# Designing a minibinder against thiamine diphosphokinase

A lone tryptophan sits on a helix in our site on thiamine diphosphokinase, an enzyme from an FCB group bacterium. Nearby are strands rich in isoleucine and valine, and loops dotted with aspartates.

The target sequence: MTPHIIIGDMDSIEPKYQFKGIKIHDNNTENSDLEKALDWVEINNIKDVIIVGATGLREDMTLANLYILFYYFEKIKIKLITDHYTITCHKGKKSFKSFPGENVSLFTIDVNTIVSTTALKYQLKKSPINPPQKGISNQSLGSAFSVESSGPILVFRGHS

The starting binder, 64 residues long: MVRLPRGVVQMVVLKRTSDDDNEALDAAVLDFYRAARRALREPGEFTARPPEGTLLIAIERRLR

Structure prediction before any mutation:
């Protein structure tokens, strides 16, 4: 069984705490702890991860953690799961297994990204998502929907 | 079993060792995180079992 890992500068851990896994001490202040964890994942050739705990505290940290998906999605298959959403990042054409009424929201990082969808209540046809309101609170119409984008796009899928 | 440190708010990142289509694993990971999140807000140590086939990467969270 591979030992579990803790990453950080360890300054906030009580001196008597004993972690029986791998400790990665990294005090580089130019990147976040999530970035450090994902860099470790990539270096160790792990291709598929679930991120939890990235949201629900400070809004600025939440936004930064979501933006990190745009930087890593081509290197690592990442599923970010919150209490309310499963969030993934894609580019190009992608089909999603779904069900009627599944809540779907789409966000782009580049205002010039062009998006086309199928089987969503509010269809996009080679359209930018500007203003952002165009991309949120959509609904799947069936057992699948698809998204095609000219640049990276976040797909939020709401939990029931 | 994993013992997690206290004294900071921590974001737990779980590595999956199986494919993406396993909705049961996704739910188990979220349940594990929710349990860890509740435990990490209280003093002392927290011990839990991550879902089978996963590797836990725990992140010490510091506010700067």
């Amino acid at each position: 069984m591979t030992p579990h890992i803790i990453i950080g500068d360890m300054d906030s851990i009580e001196p008597k705490y004993q972690f029986k896994g791998i400790k990665i001490h990294d005090n580089n202040t130019e990147n976040s702890d999530l970035e450090k964890a994902l860099d470790w994942v990539e270096i160790n050739n792990i291709k598929d991860v679930i991120i939890v705990g990235a949201t629900g505290l400070r809004e600025d940290m939440t936004l930064a953690n979501l933006y990190i998906l745009f930087y890593y999605f081509e290197k690592i298959k990442i599923k970010l799961i919150t209490d309310h959403y499963t969030i993934t990042c894609h580019k190009g054409k992608k089909s999603f297994k779904s069900f009627p009424g599944e809540n779907v929201s789409l966000f782009t990082i580049d205002v010039n990204t062009i998006v086309s969808t199928t089987a969503l209540k509010y269809q996009l046809k080679k359209s930018p998502i500007n203003p952002p309101q165009k991309g949120i609170s959509n609904q799947s119409l069936g057992s699948a929907f698809s998204v095609e984008s000219s640049g990276p796009i976040l797909v939020f899928r709401g939990h029931s | 079993m994993v013992r997690l440190p206290r004294g900071v708010v921590q974001m737990v990142v779980l590595k999956r060792t199986s494919d993406d289509d396993n909705e049961a694993l996704d739910a188990a990971v979220l349940d594990f995180y929710r349990a860890a999140r509740r435990a990490l807000r209280e003093p002392g140590e927290f011990t839990a079992r991550p879902p089978e086939g996963t590797l836990l990467i725990a992140i010490e969270r510091r506010l700067r």

Every structure here, and every gain, loss or tie, comes from computation rather than measurement. Each candidate changes the best binder so far, called the parent sequence, and replaces it only if it fares better.

## E60R

With E60R applied, predicted binding is greatly enhanced. On the binder's fourth strand, E60 hydrogen-bonds to the backbone of a target loop but sits close to the negative charge of target D9. R60 keeps the backbone bonds to target I7 and D9 while giving up contacts with M10, S12 and I13. No salt bridge appears, so the likely benefit is relief from charge repulsion. R60 joins the parent sequence.

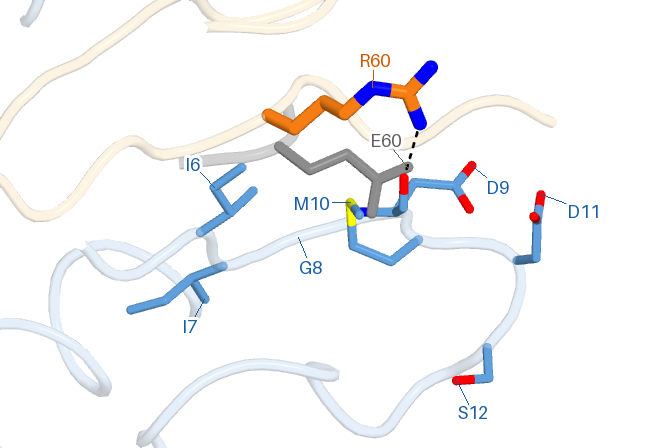
E60R beside target I7, G8, D9 and M10, with the old side chain gray, the new one orange and target residues blue. Dashes in these pictures mark polar contacts in a single prediction; some don't hold up in repeat predictions, and the text doesn't count them.

## V12L, V13S and A58R

Against the parent sequence, V12L, V13S and A58R together are predicted to bind far more weakly. On the second strand, L12 trades target V49 for I51, and S13 keeps its backbone bond to target I50. On the fourth, R58 adds contact with target I6, which binder P5 loses. Crowding is plausible, though no single change can be blamed.

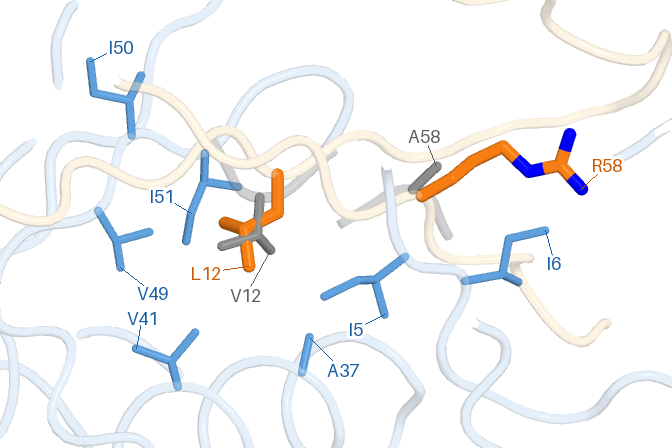
V12L and A58R with target I5, I6, V49 and I51.

## L14P and R61S

The computed verdict on L14P with R61S is sharply reduced binding. On the second strand, L14 rests against target W40, V41 and I46; P14 meets D48 instead, and the binder shifts. Proline lacks a backbone NH and probably disrupts the strand. Loop position 61 only grazes the target in either form.

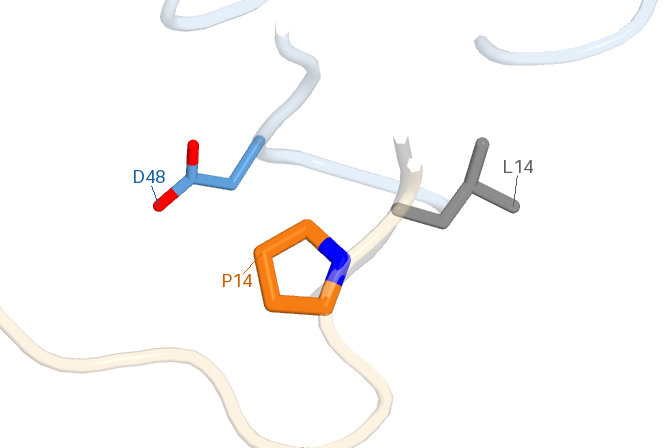
L14P near target D48, with the old binder overlaid on the new pose.

## M11A, R34T and I59V

With M11A, R34T and I59V applied, binding is expected to fall steeply. In the parent sequence, strand residue M11 lies against target V52, helix residue R34 forms a salt bridge with target D83, and strand residue I59 touches target D33 and L34. All three shrink, and the candidate has no reliable placement from which to read new contacts.

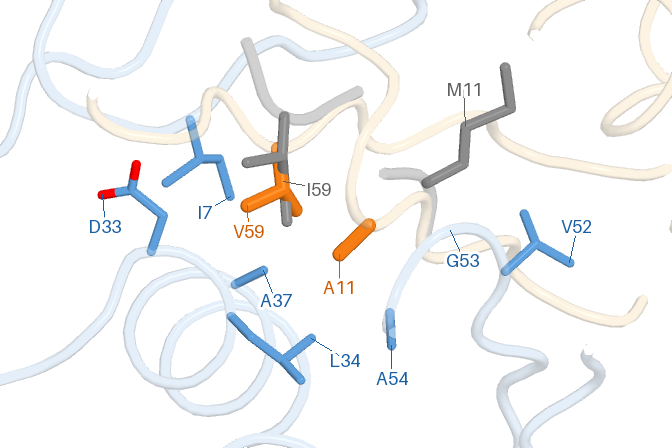
I59V and M11A with target D33, L34 and V52.

## M11I and R34E

M11I plus R34E is modelled as weaker than the parent sequence. I11 keeps the backbone bond to target V52 but loses methionine's packing there. E34 loses the salt bridge to target D83, as expected when an acid replaces a base. Either loss could matter.

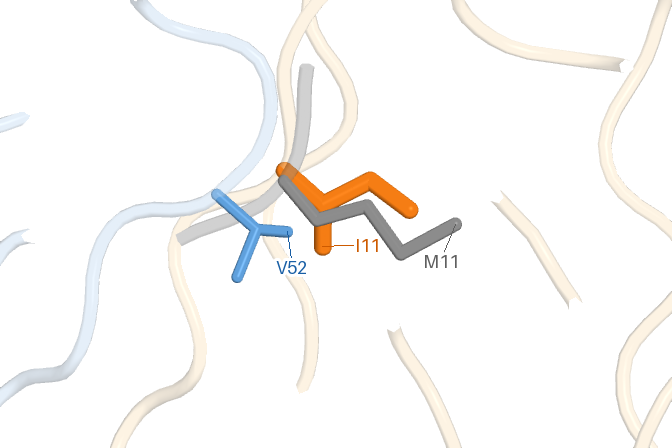
M11I beside target V52.

## V13L, E23A and L55A

The verdict on V13L, E23A and L55A is improved predicted binding. L13 preserves the backbone bond to target I50, and helix position 23 has no lasting target contact before or after. On the fourth strand, the smaller A55 touches target M1 and P3 in place of T2. These modest differences do not pinpoint a cause, and all three changes carry forward.

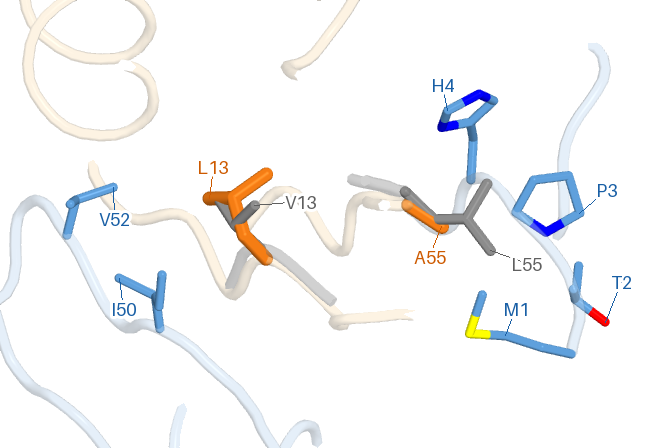
V13L and L55A with target M1, T2, P3 and I50.

## R3L, L13E and R37F

With R3L, L13E and R37F applied, modelled binding drops heavily. Previously, first-strand R3 contacts target Y17, L13 pairs with target I50, and helix residue R37 forms a salt bridge with target D83. No convincing complex emerges afterward. Removing that bridge and placing an acid by a hydrophobic strand are both possible causes.

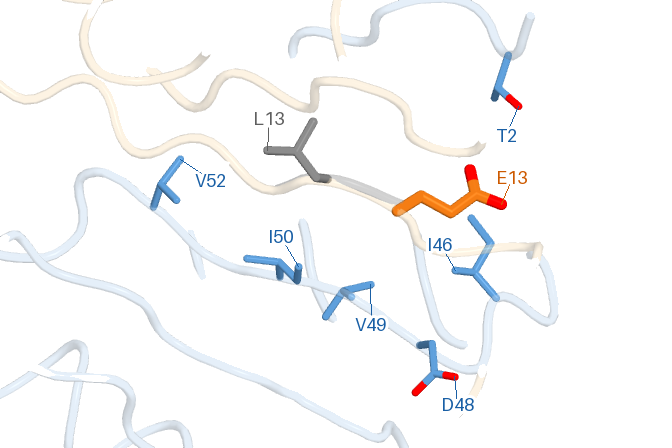
L13E near target V49, I50 and V52.

## D20V, L30V and R64Y

Next to the parent sequence, D20V, L30V and R64Y give much weaker predicted binding. Loop position 20 goes from brushing target K77 to brushing D48. On the helix, V30 still reaches target I81, and terminal position 64 remains without a stable partner. Binder I57 loses target W40, but the contacts hardly explain so large a drop.

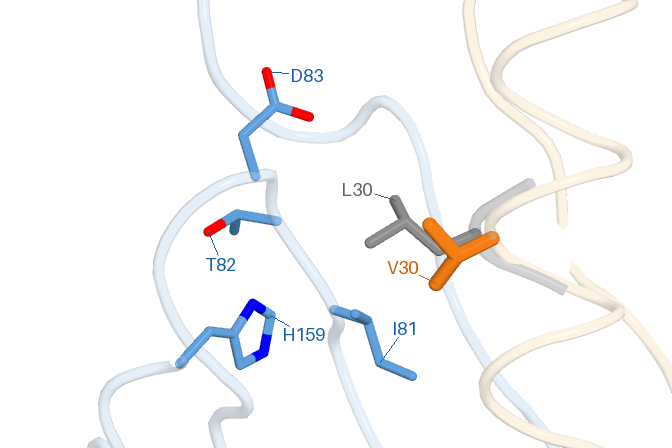
L30V with target I81, T82, D83 and H159.

## D19L and Y33L

The computed verdict on D19L with Y33L is greatly reduced binding. In the loop, L19 removes a repulsion with target D48 and spreads across V49, I50, K77 and K79. On the helix, L33 keeps target V52 but swaps G53 for T82. Meanwhile, binder K15 loses its salt bridge to target D48 and binder M11 leaves target V52, which may outweigh the added packing.

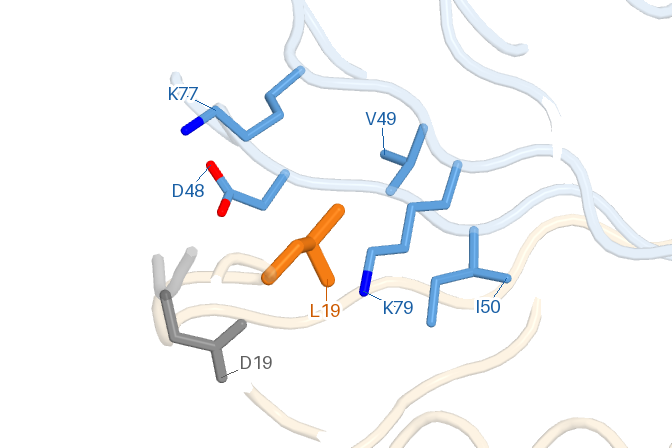
D19L among target D48, I50, K77 and K79.

## V9T and L56E

With V9T and L56E applied, predicted binding is much reduced. On the second strand, T9 skims target G53 as valine does, and also V52. On the fourth, E56 retains the backbone bond to target I5 but loses the one to P3, which may loosen the strand pairing.

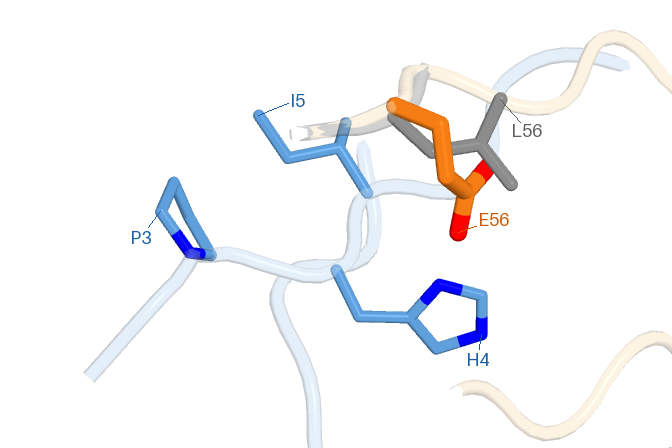
L56E beside target P3, H4 and I5.

## A58R and R64K

A58R with R64K is expected to bind far more weakly than the parent sequence. R58 gains a salt bridge to target D33 but loses alanine's backbone bond to target I7. Position 64 still has no steady partner. Both candidates containing A58R fare badly and part binder P5 from target I6, suggesting that arginine is too bulky here.

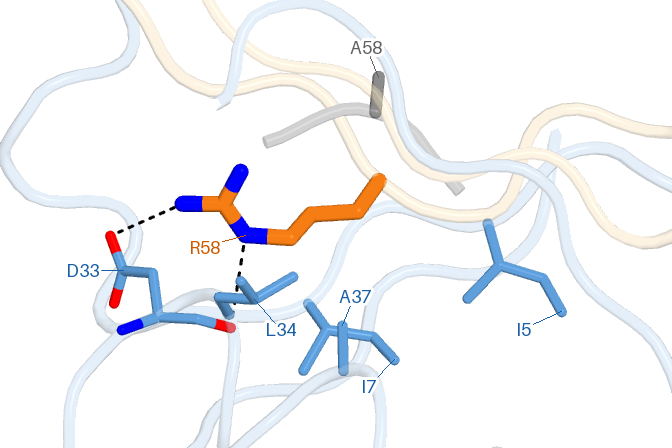
A58R among target I5, I7, D33 and A37.

## V9T and P43D

The verdict on V9T with P43D is better predicted binding. T9 now settles against target L57, and neighboring binder Q10 gains a hydrogen bond to target N65. Helix position 43 makes no sustained target contact either way. Both changes carry forward, with the credit unresolved. Since T9 is compatible with a gain, L56E looks the likelier culprit in the earlier pair.

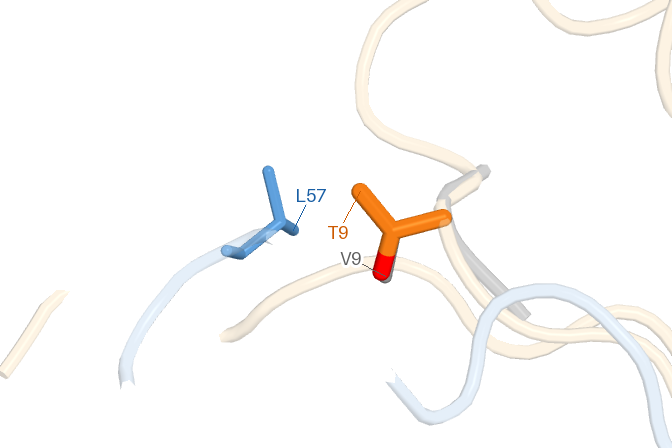
V9T beside target L57.

## K15A and R34Y

With K15A and R34Y applied, binding is predicted to weaken severely. Second-strand K15 holds target D48 through a backbone bond and a salt bridge; A15 only touches target I46. Y34 merely brushes target D83 and H159, losing arginine's bridge. The binder shifts, plausibly because two charged anchors vanish together.

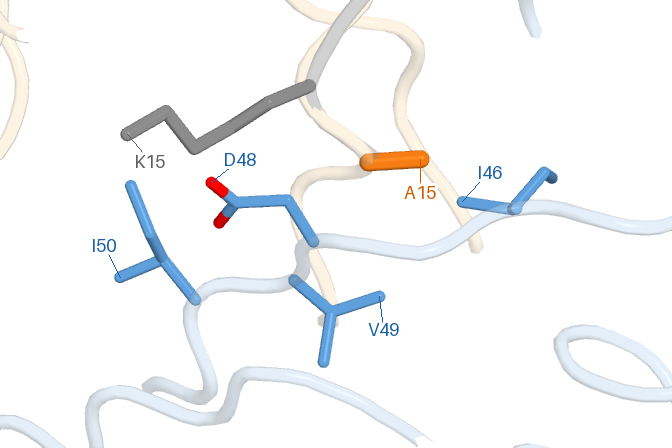
K15A with target I46, D48 and I50.

## R37M and I59T

Compared with the parent sequence, R37M plus I59T gives weaker modelled binding. Uncharged M37 loses the salt bridge to target D83. The smaller, more polar T59 keeps target I7 and D33 but loses L34, and binder R60 loses its backbone bond to target I7. Both changes may contribute.

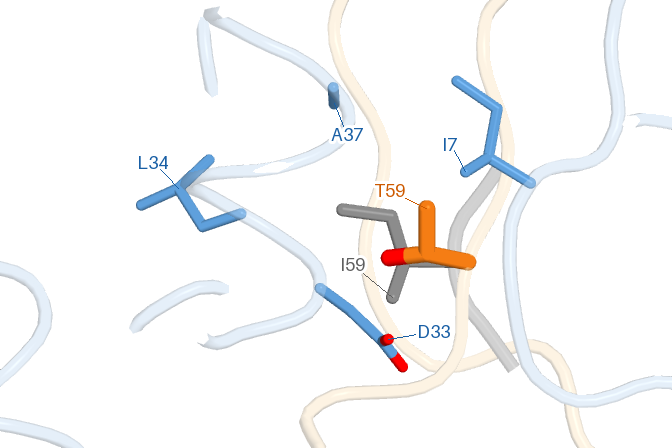
I59T with target I7, D33 and L34.

## L14M

The computed verdict on L14M is essentially unchanged binding. L14 now touches only target I46, while flexible M14 also reaches T2, W40 and V41. Binder I57 loses target W40, perhaps cancelling the gain. The parent sequence keeps leucine.

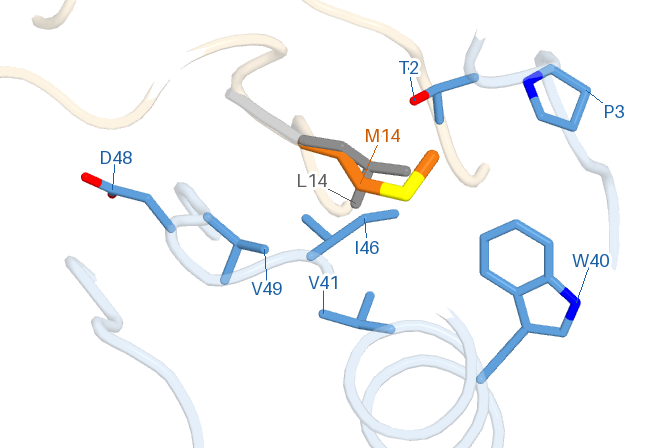
L14M among target T2, W40, V41 and I46.

## L63R

With L63R applied, predicted binding is roughly maintained. Near the binder's end, L63 only grazes target D9, and R63 finds no lasting partner. Positive charge near an aspartate seems not to be enough by itself, and leucine stays.

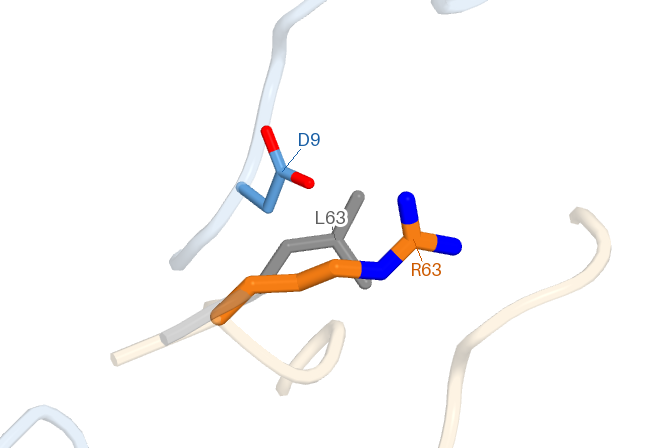
L63R near target D9.

## L14E and R62M

L14E with R62M is predicted to be far weaker than the parent sequence. E14 keeps target I46 and hydrogen-bonds to T2, but brings charge to a largely hydrophobic patch. In the final loop, M62 keeps target D9 while losing G8 and arginine's salt bridge to D33. Either could be costly.

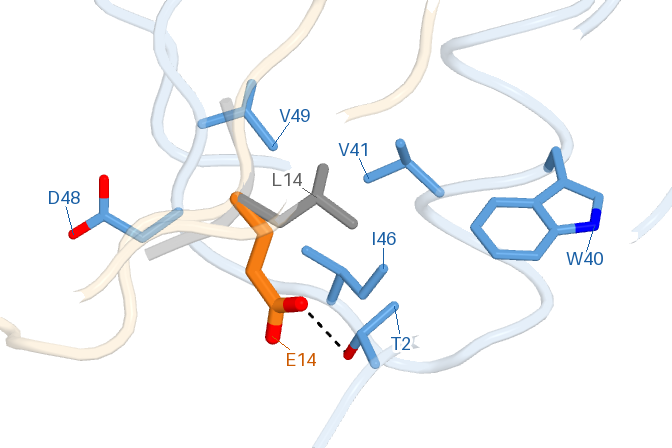
L14E among target T2, W40, V41 and I46.

## What this target wants

The best design carries V9T, V13L, E23A, P43D, L55A and E60R. Its modelled interface is confident, and its predicted binding is far better than the starting binder's.

The final sequence: MVRLPRGVTQMVLLKRTSDDDNAALDAAVLDFYRAARRALREDGEFTARPPEGTALIAIRRRLR

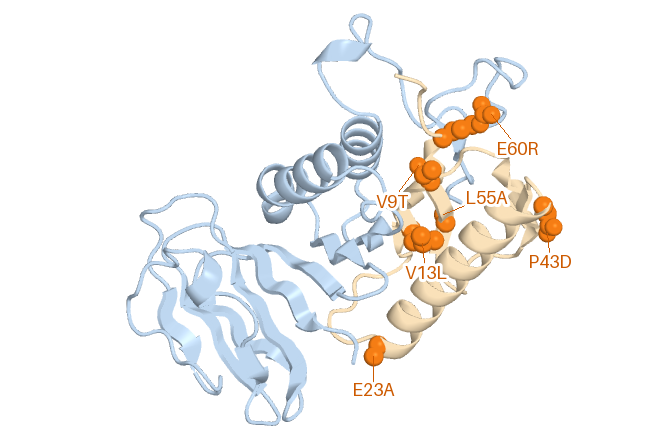
The final complex, with the target pale blue, the binder pale orange and side chains that differ from the start as orange spheres.

The predictions favor two well-paired strands. Binder positions 11, 13 and 15 bond to the backbone of target V52, I50 and D48, while 56, 58 and 60 follow target I5, I7 and D9. Around them, the favored side chains are hydrophobic: methionine at 11, leucine at 13 and 56, leucine or methionine at 14, a small alanine at 58, and isoleucine at 57 and 59 against the tryptophan's helix. Binder L30 and Y33 cover target I81 and V52.

They also favor positive partners for the target's aspartates: binder K15 for D48, R34 and R37 for D83, and R62 for D33. The clearest single-change result is the preference for arginine over glutamate at binder position 60, beside target D9.

The predictions disfavor proline at binder position 14, arginine at 58, acids at the hydrophobic strand positions and loss of those salt bridges, though these warnings all rest on combined changes.